# Nanobody design against a DUF167 domain-containing protein

The target was the DUF167 domain-containing protein of *Anaerolinea thermolimosa*.

Target sequence: MKMRKNKASRFHDGQAGAAITVSVTQNASRNEIHAVQENGLIEVRLTEKNPGRVNEALLAFLGGILGGAAHPLEIVAGIQSSEKLVTILGLSAEQVQEKILAQIPHQ

Starting nanobody, numbered sequentially along the chain: QVQLQESGGGLVQAGGSLRLSCAASGSISSDNIMTWYRQAPGKQREWVATMFSSGRKSYASSVEGRFTLSRDNAKNTVYLQMNSLKPEDTAVYYCNLQQGFRHYWGQGTQVTVSS

Structure prediction before any mutation:
Amino acid sequence: MKMRKNKASRFHDGQAGAAITVSVTQNASRNEIHAVQENGLIEVRLTEKNPGRVNEALLAFLGGILGGAAHPLEIVAGIQSSEKLVTILGLSAEQVQEKILAQIPHQ
Amino acid sequence: QVQLQESGGGLVQAGGSLRLSCAASGSISSDNIMTWYRQAPGKQREWVATMFSSGRKSYASSVEGRFTLSRDNAKNTVYLQMNSLKPEDTAVYYCNLQQGFRHYWGQGTQVTVSS
């Protein structure tokens, strides 16, 4: 019997998920997706004021948008920077785009 | 469309060096993001290093001080200079380019470090 599990959990095998880049502004009036730039950079605003807690706040906020515990998130680059790379398991880039863009108010 | 080609892998003794290249072709935006990942047999894929569109670089702690990113914009190529290589650096190395919400992957290049 062949084990499929390893292929399904990897970024390269088409089931790994997606990655997004975010730029975080803390100490904002509310948690929100403010905009998505043409290059795909997602402007996130968080109410969190403590720089030491901003990554946890970011993951909680994005987790609520992207499906909670079913789709684990990880900050894999930019831990100490406002500009961060976040990976999401179990969703395609298209699915992530749809969920993120749904958060931006219609004008 | 974007296509990526990794190169520069090979067999090297511990303490040696290799330079990996990730050449991008097609419709390349100047504000793309390039990331190196690696995967050893039987292990999960791990993040290695990222070149952000601003030019800022970030490295995994396991490679910081030994690996250096650079970019040649004229060739649309990102390099990973790997120095002081260790057997635990043995893996297939993959590059990823993000442009908008689109991600492009290369097929990978094998790096093998012998003790």

All structures and binding outcomes here were predicted by computation, and none was measured.

## Mutant 1

The binder received two mutations, isoleucine 33 to glutamine in CDR1 and serine 53 to threonine in CDR2. Ile33 had rested against target Thr21, while Ser53 had grazed target Asn39 and Glu83. The pair was predicted to render the binder less potent. No reliable binding arrangement emerged, and neither mutation could be blamed individually.

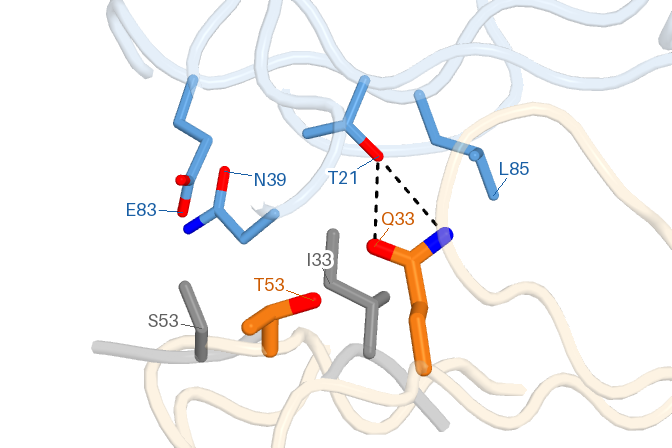
Isoleucine 33 to glutamine and serine 53 to threonine, with old side chains in gray, new ones in orange, and target Thr21, Asn39, Glu83 and Leu85 in blue. Throughout, dashed lines are the polar contacts of just the one model drawn; the discussion ignores those that don't recur across predictions.

## Mutant 2

In CDR3, phenylalanine 101 was changed to asparagine. The ring had nestled among the target's strand residues Ile20, Val36 and Ile42 and helix residues Gln97 and Ile100. The predicted outcome for target engagement was a loss. The binder could not be placed with confidence, probably because a short polar amide suited this largely hydrophobic pocket poorly.

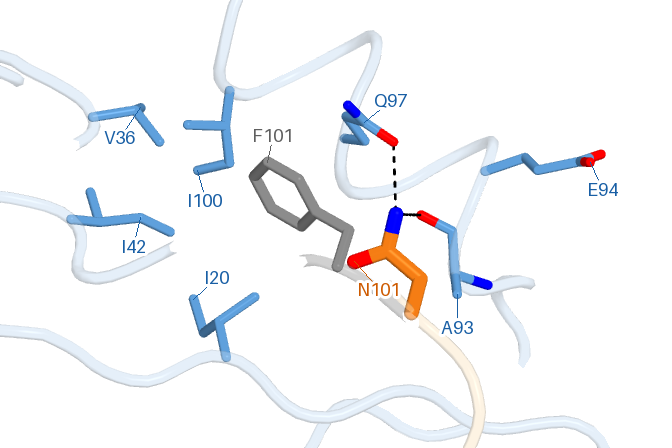
Phenylalanine 101 to asparagine, with target residues including Ile20, Val36 and Ile42.

## Mutant 3

The same pocket residue was next mutated from phenylalanine 101 to alanine. As a variant of the parent sequence (the best design so far), this was a weaker binder in the model. Its position was again uncertain. Alanine is nonpolar but tiny, so the pocket apparently needed filling as well.

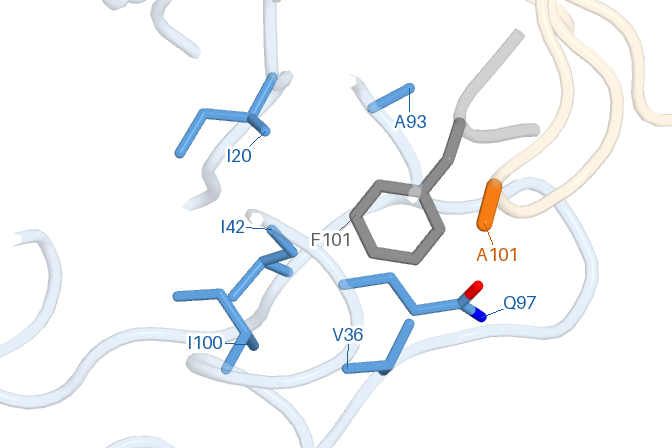
Phenylalanine 101 to alanine, with target residues including Ile20, Ile42 and Ile100.

## Mutant 4

The mutation threonine 50 to tyrosine replaced a CDR2 residue that had lightly brushed target Ala77 and Leu85. It rendered the binder less potent in the prediction. No dependable complex was obtained, and the large ring may have lacked room against the target's strands.

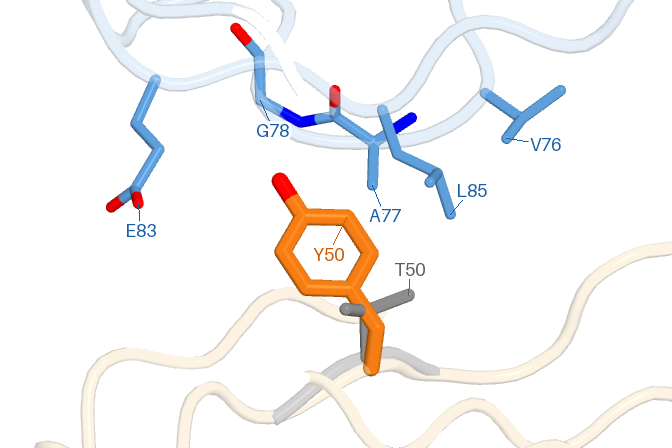
Threonine 50 to tyrosine, overlaid on the parent's pose, with target residues including Val76, Ala77 and Leu85.

## Mutant 5

Glutamine 98 to arginine altered a CDR3 residue in marginal contact with target Ala19, Ile20, Thr21 and Leu85. The computed effect on engagement was a loss. The docking became uncertain, perhaps because a long, charged side chain was hard to accommodate over this uncharged patch.

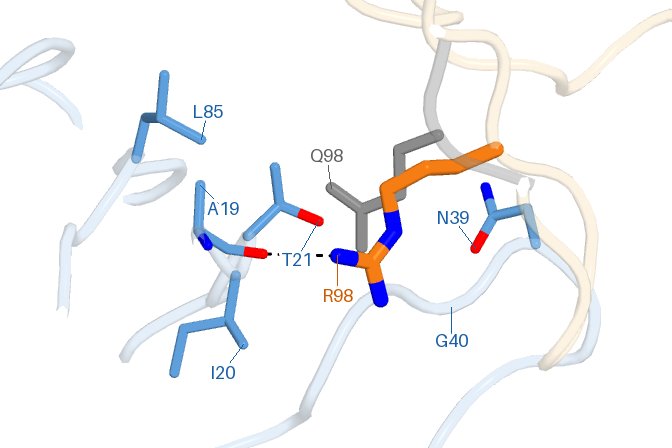
Glutamine 98 to arginine, with target residues including Ala19, Thr21 and Leu85.

## Mutant 6

In CDR2, serine 58 was changed to tyrosine. The serine had only skimmed target Ala77 and Gly78, where a strand gives way to a loop. This variant was predicted to bind about as effectively as the parent sequence, which was retained.

Tyr58 lay against both residues and hydrogen-bonded to target Ser81. The binder shifted, bringing its Phe101 against target Leu101 but breaking the bond from its Arg56 to the target's Glu83 backbone. Gains and losses seemed to cancel.

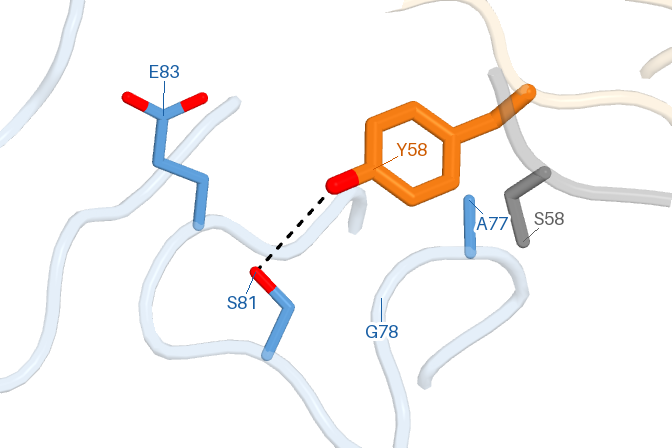
Serine 58 to tyrosine, with target Ala77, Gly78, Ser81 and Glu83.

## Mutant 7

The same lightly engaged residue was mutated from serine 58 to aspartate. This was predicted to render the binder more potent, and the mutant became the parent sequence. Asp58 leaned on target Ala77 and hydrogen-bonded to the backbone of target Gly78. A short carboxylate is a good acceptor for a backbone NH, which plausibly explained the gain.

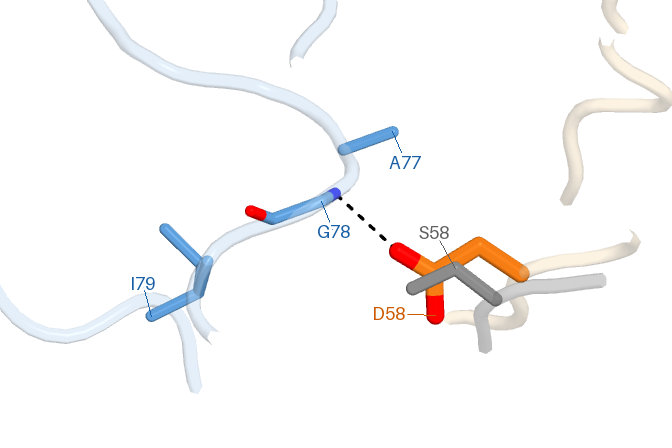
Serine 58 to aspartate, with target Ala77, Gly78 and Ile79.

## Mutant 8

Aspartate 58 to leucine replaced the binder residue that had just bonded to target Gly78. The modelled outcome for engagement was a large loss, with no trustworthy placement of the binder. Leucine resembles aspartate in shape but its side chain cannot hydrogen-bond, suggesting that polarity mattered here.

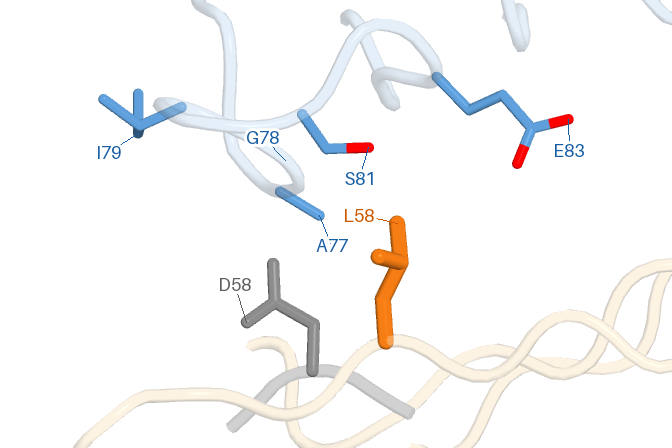
Aspartate 58 to leucine, with target residues including Ala77, Gly78 and Ser81.

## Mutant 9

In CDR1, isoleucine 33, which had rested on target Thr21, was changed to serine. This variant was predicted to be a much stronger binder, and it became the parent sequence.

Ser33 made only faint contact with Thr21, and the binder repositioned. Its Tyr37 and Trp105 met target His12, and its His103 met target Phe11, while its Asp58 eased away from target Ala77. Removing bulk may have let the whole binding face settle more favorably.

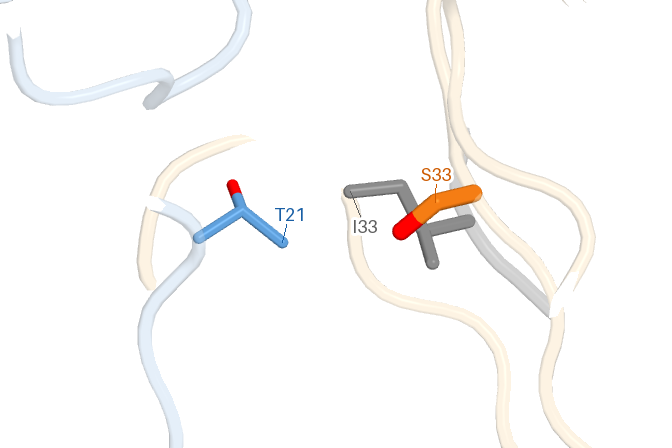
Isoleucine 33 to serine, with target Thr21.

## Mutant 10

Serine 53 to valine changed a CDR2 residue that by now hydrogen-bonded to target Asn39. The mutation rendered the binder neither more nor less potent in the model and was not kept. Val53 lay against target Leu41, while binder Arg45 lost its bond to the target's His12 backbone. The new hydrophobic contact may have offset the missing polar ones.

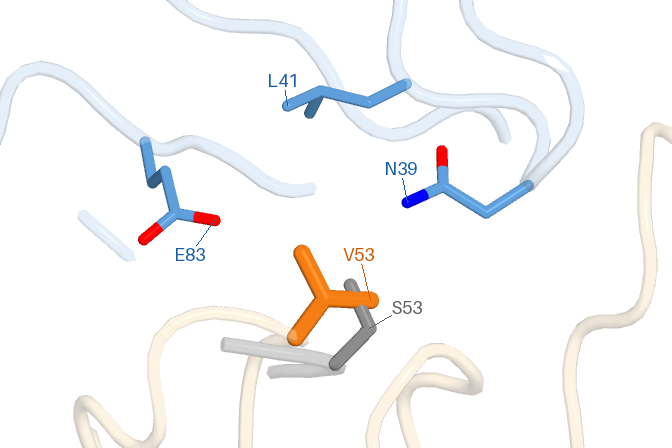
Serine 53 to valine, with target Asn39, Leu41 and Glu83.

## Mutant 11

Aspartate 58 to alanine removed the binder carboxylate bonded to the target's Gly78 backbone. The predicted outcome for engagement was a large loss. Ala58 scarcely reached target Ala77 and Gly78. Elsewhere, binder Tyr37 and Arg45 let go of target His12, with Tyr37 meeting target Phe11 instead. Since alanine could hardly crowd the site, the missing hydrogen bond was the likelier cause.

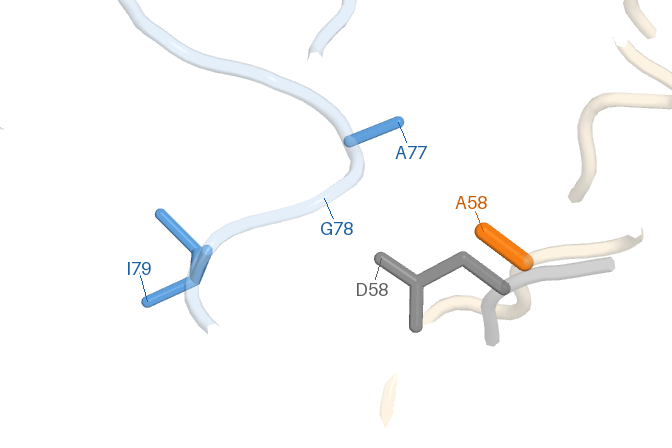
Aspartate 58 to alanine, with target Ala77, Gly78 and Ile79.

## Mutant 12

The binder's partner for target Gly78 was next mutated from aspartate 58 to tryptophan. This variant was computed to be a far weaker binder, and its docking was unresolved. The indole could not replace aspartate as an acceptor. Bulk alone was a less convincing explanation, since tyrosine had earlier matched serine here.

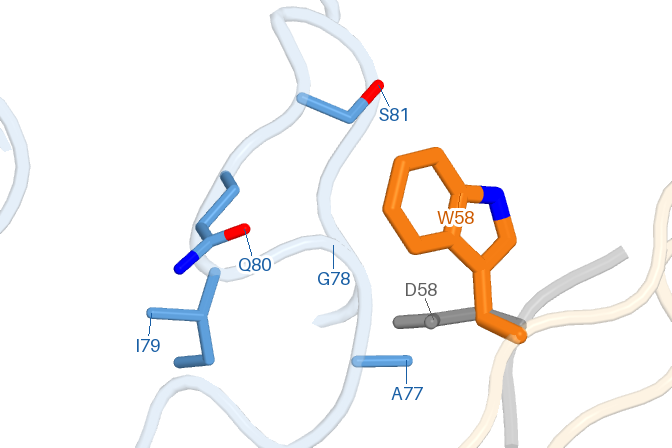
Aspartate 58 to tryptophan, with target residues including Gly78, Ile79 and Gln80.

## Mutant 13

In CDR2, phenylalanine 52 was changed to valine. The ring had covered target Thr21, Ala77, Glu83, Lys84 and Leu85. The mutation was predicted to render the binder much less potent.

Val52 merely grazed target Asn39 in a shifted complex. Binder Trp47 left target Val76, and binder Asp31 came close to the like-charged target Glu38. Valine was probably too short to hold the strand surface.

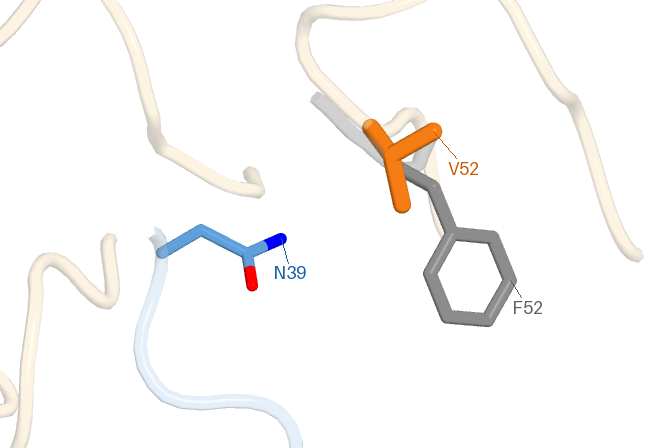
Phenylalanine 52 to valine, with the old binder overlaid on the new pose and target Asn39 shown.

## Mutant 14

Two CDR3 mutations were combined, glutamine 99 to valine and glycine 100 to tyrosine. Gln99 had brushed target Asn39, and Gly100 had formed a backbone-to-backbone hydrogen bond with it. The predicted outcome for engagement was an improvement, and both mutations entered the parent sequence.

Val99 remained peripheral. Tyr100 kept the backbone bond and laid its ring against target Val36, Glu38 and Gln97. Binder Asp31 gained a backbone hydrogen bond to target Asn39, although binder Tyr37 and Arg45 lost target His12. The added ring offered a plausible explanation, but neither mutation was tested alone.

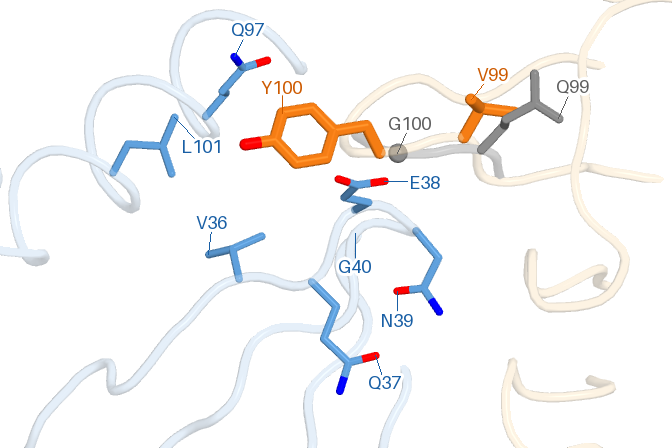
Glutamine 99 to valine and glycine 100 to tyrosine, with target residues including Val36, Glu38, Asn39 and Gln97.

## Mutant 15

Phenylalanine 101 to leucine altered the binder residue enclosed by target Ile20, Val36, Ile42, Val96, Gln97 and Ile100. This variant was a weaker binder than the parent sequence in the prediction.

The leucine reached target Gly40 and Leu101 but lost Ile20, Val96 and Ile100. Binder Gln98 gained a bond to the target's Gly40 backbone, while binder Asp31 and Tyr100 lost their backbone bonds to target Asn39. Leucine seemed to fill the pocket incompletely, despite being hydrophobic.

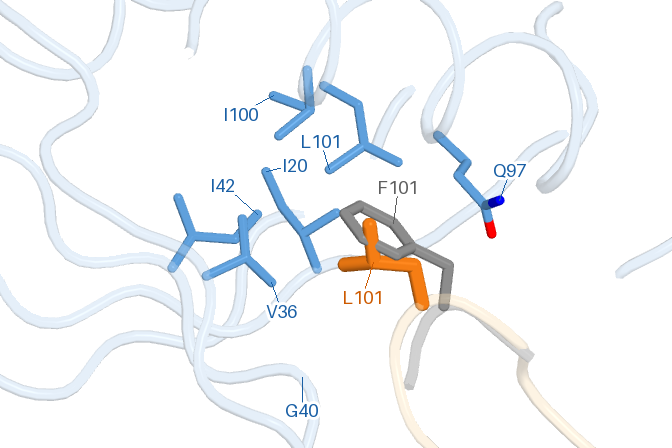
Phenylalanine 101 to leucine, with target residues including Ile20, Val36, Ile42 and Ile100.

## Mutant 16

Aspartate 58 to arginine reversed the charge of the binder residue bonded to target Gly78. It rendered the binder far less potent in the model. Arg58 lay along target Ala77 and Gly78 without that bond. Binder Ser53 gained a bond to target Asn39, but binder Gln98 and Tyr100 lost their respective links to target Thr21 and Gln97. Arginine's side chain, a donor, presumably could not do an acceptor's job.

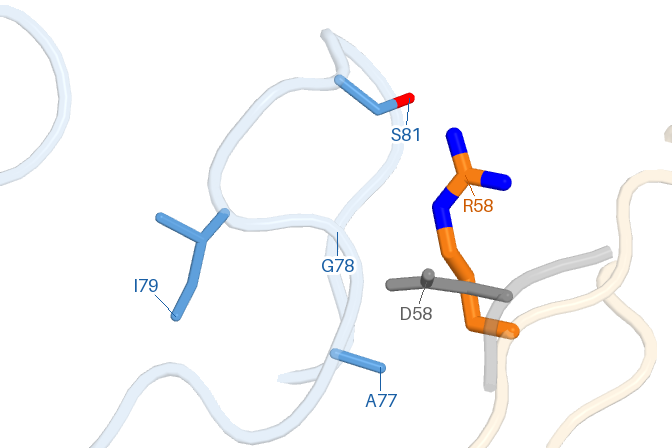
Aspartate 58 to arginine, with target Ala77, Gly78, Ile79 and Ser81.

## Mutant 17

Phenylalanine 52 to methionine replaced the binder ring spanning target Thr21, Ala77 and Glu83 through Leu85. The computed outcome for engagement was essentially no change, so phenylalanine stayed. Met52 kept these contacts except Thr21, and binder Tyr37 gained target Phe11. Considered alongside valine, this suggested that hydrophobic reach mattered more than aromaticity.

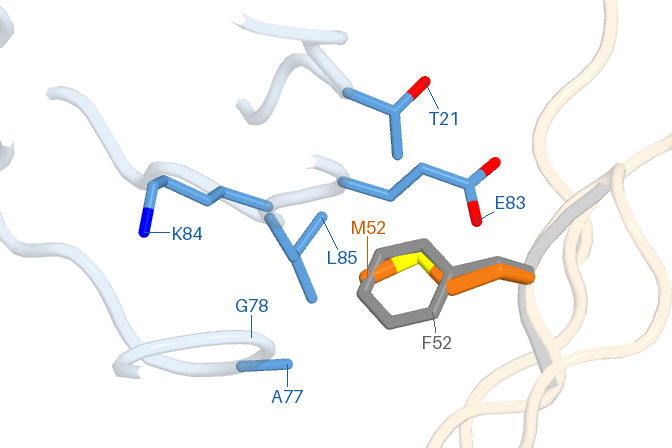
Phenylalanine 52 to methionine, with target residues including Ala77, Glu83, Lys84 and Leu85.

## Mutant 18

The neighboring CDR3 rings were exchanged, tyrosine 100 to phenylalanine and phenylalanine 101 to tyrosine. Tyr100 had lain beside the pocket, bonded to the target's Asn39 backbone, while Phe101 had filled it. This variant was predicted to be a much weaker binder.

The binder shifted, and Phe100 took over much of the pocket, giving up the Asn39 bond. Tyr101 moved onto the target's helix at Ala93, Glu94 and Gln97, hydrogen-bonding to the last. The pocket may have disfavored a buried hydroxyl, although the two mutations could not be separated.

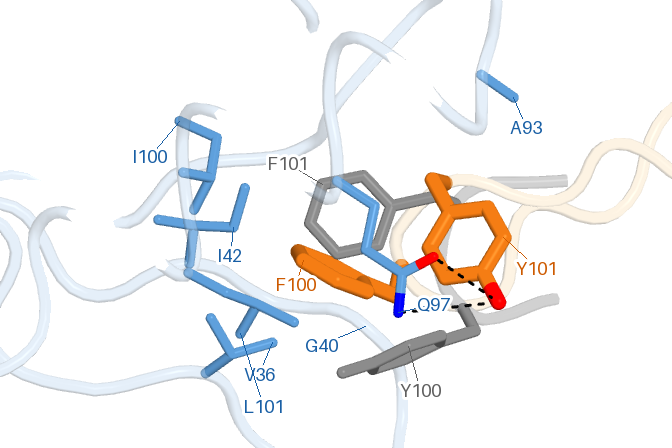
Tyrosine 100 to phenylalanine and phenylalanine 101 to tyrosine, with target residues including Val36, Ile42, Ala93 and Gln97.

## Mutant 19

Phenylalanine 101 to glutamine changed the binder's pocket-filling ring to a flexible amide. The mutation was predicted to render the binder much less potent. Gln101 rested only against target Gln97, and binder Tyr100 lost its hold on target Asn39 and Gln97. Binder Trp105 gained target His12, which apparently could not compensate for the vacated hydrophobic pocket.

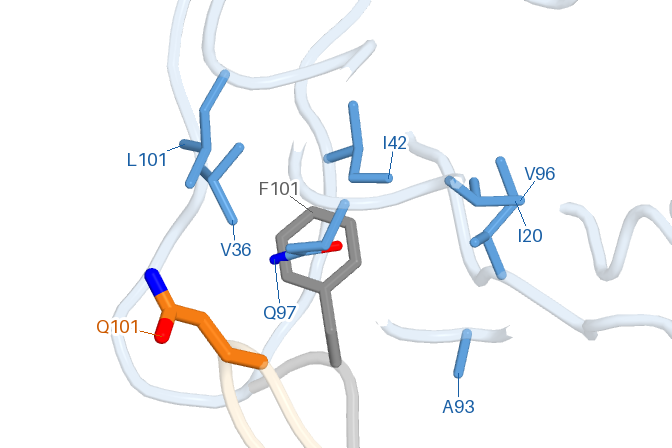
Phenylalanine 101 to glutamine, with target residues including Ile20, Ile42, Val96 and Gln97.

## The overall best design

Mutant 14 was the best design. It carried isoleucine 33 to serine, serine 58 to aspartate, glutamine 99 to valine and glycine 100 to tyrosine. Its predicted binding was far better than that of the starting nanobody, and its interface was modelled with confidence.

Final sequence: QVQLQESGGGLVQAGGSLRLSCAASGSISSDNSMTWYRQAPGKQREWVATMFSSGRKDYASSVEGRFTLSRDNAKNTVYLQMNSLKPEDTAVYYCNLQVYFRHYWGQGTQVTVSS

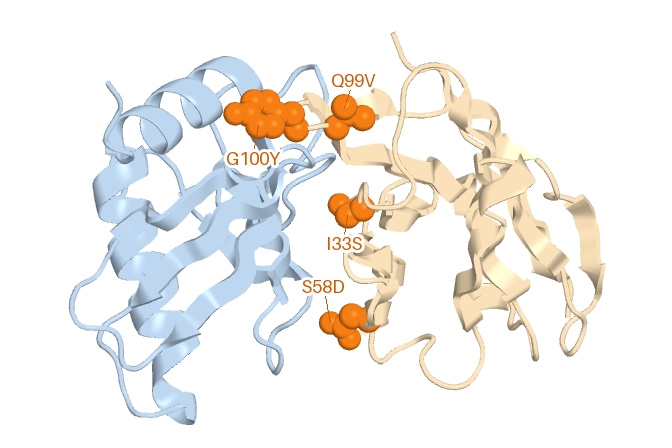
The final complex, with the target in pale blue, the binder in pale orange, and side chains differing from the start as orange spheres.

## What the target wanted from a binder

The predictions favored phenylalanine at binder position 101, filling the pocket between the target's strands and helix. Smaller or more polar replacements all fared worse. Next to it, they favored tyrosine at 100, introduced together with valine at 99, with its backbone bonded to target Asn39.

In CDR2, the predictions favored a long hydrophobic side chain at 52, either phenylalanine or methionine, and aspartate at 58 to bond with the target's Gly78 backbone. Position 53 tolerated serine or valine. In CDR1, a small serine at 33 was preferred to isoleucine.

Supporting contacts came from binder Asp31, Ser54, Gln98 and His103, which hydrogen-bonded to target Asn39, Glu83, Thr21 and Ala19, respectively. Framework Trp47 covered target Val76 and Ala77, and Trp105 covered target Phe11.

The predictions argued against tyrosine at 50, valine at 52, arginine at 98, exchanging the rings at 100 and 101, and trading Asp58 for a hydrophobic or positively charged residue.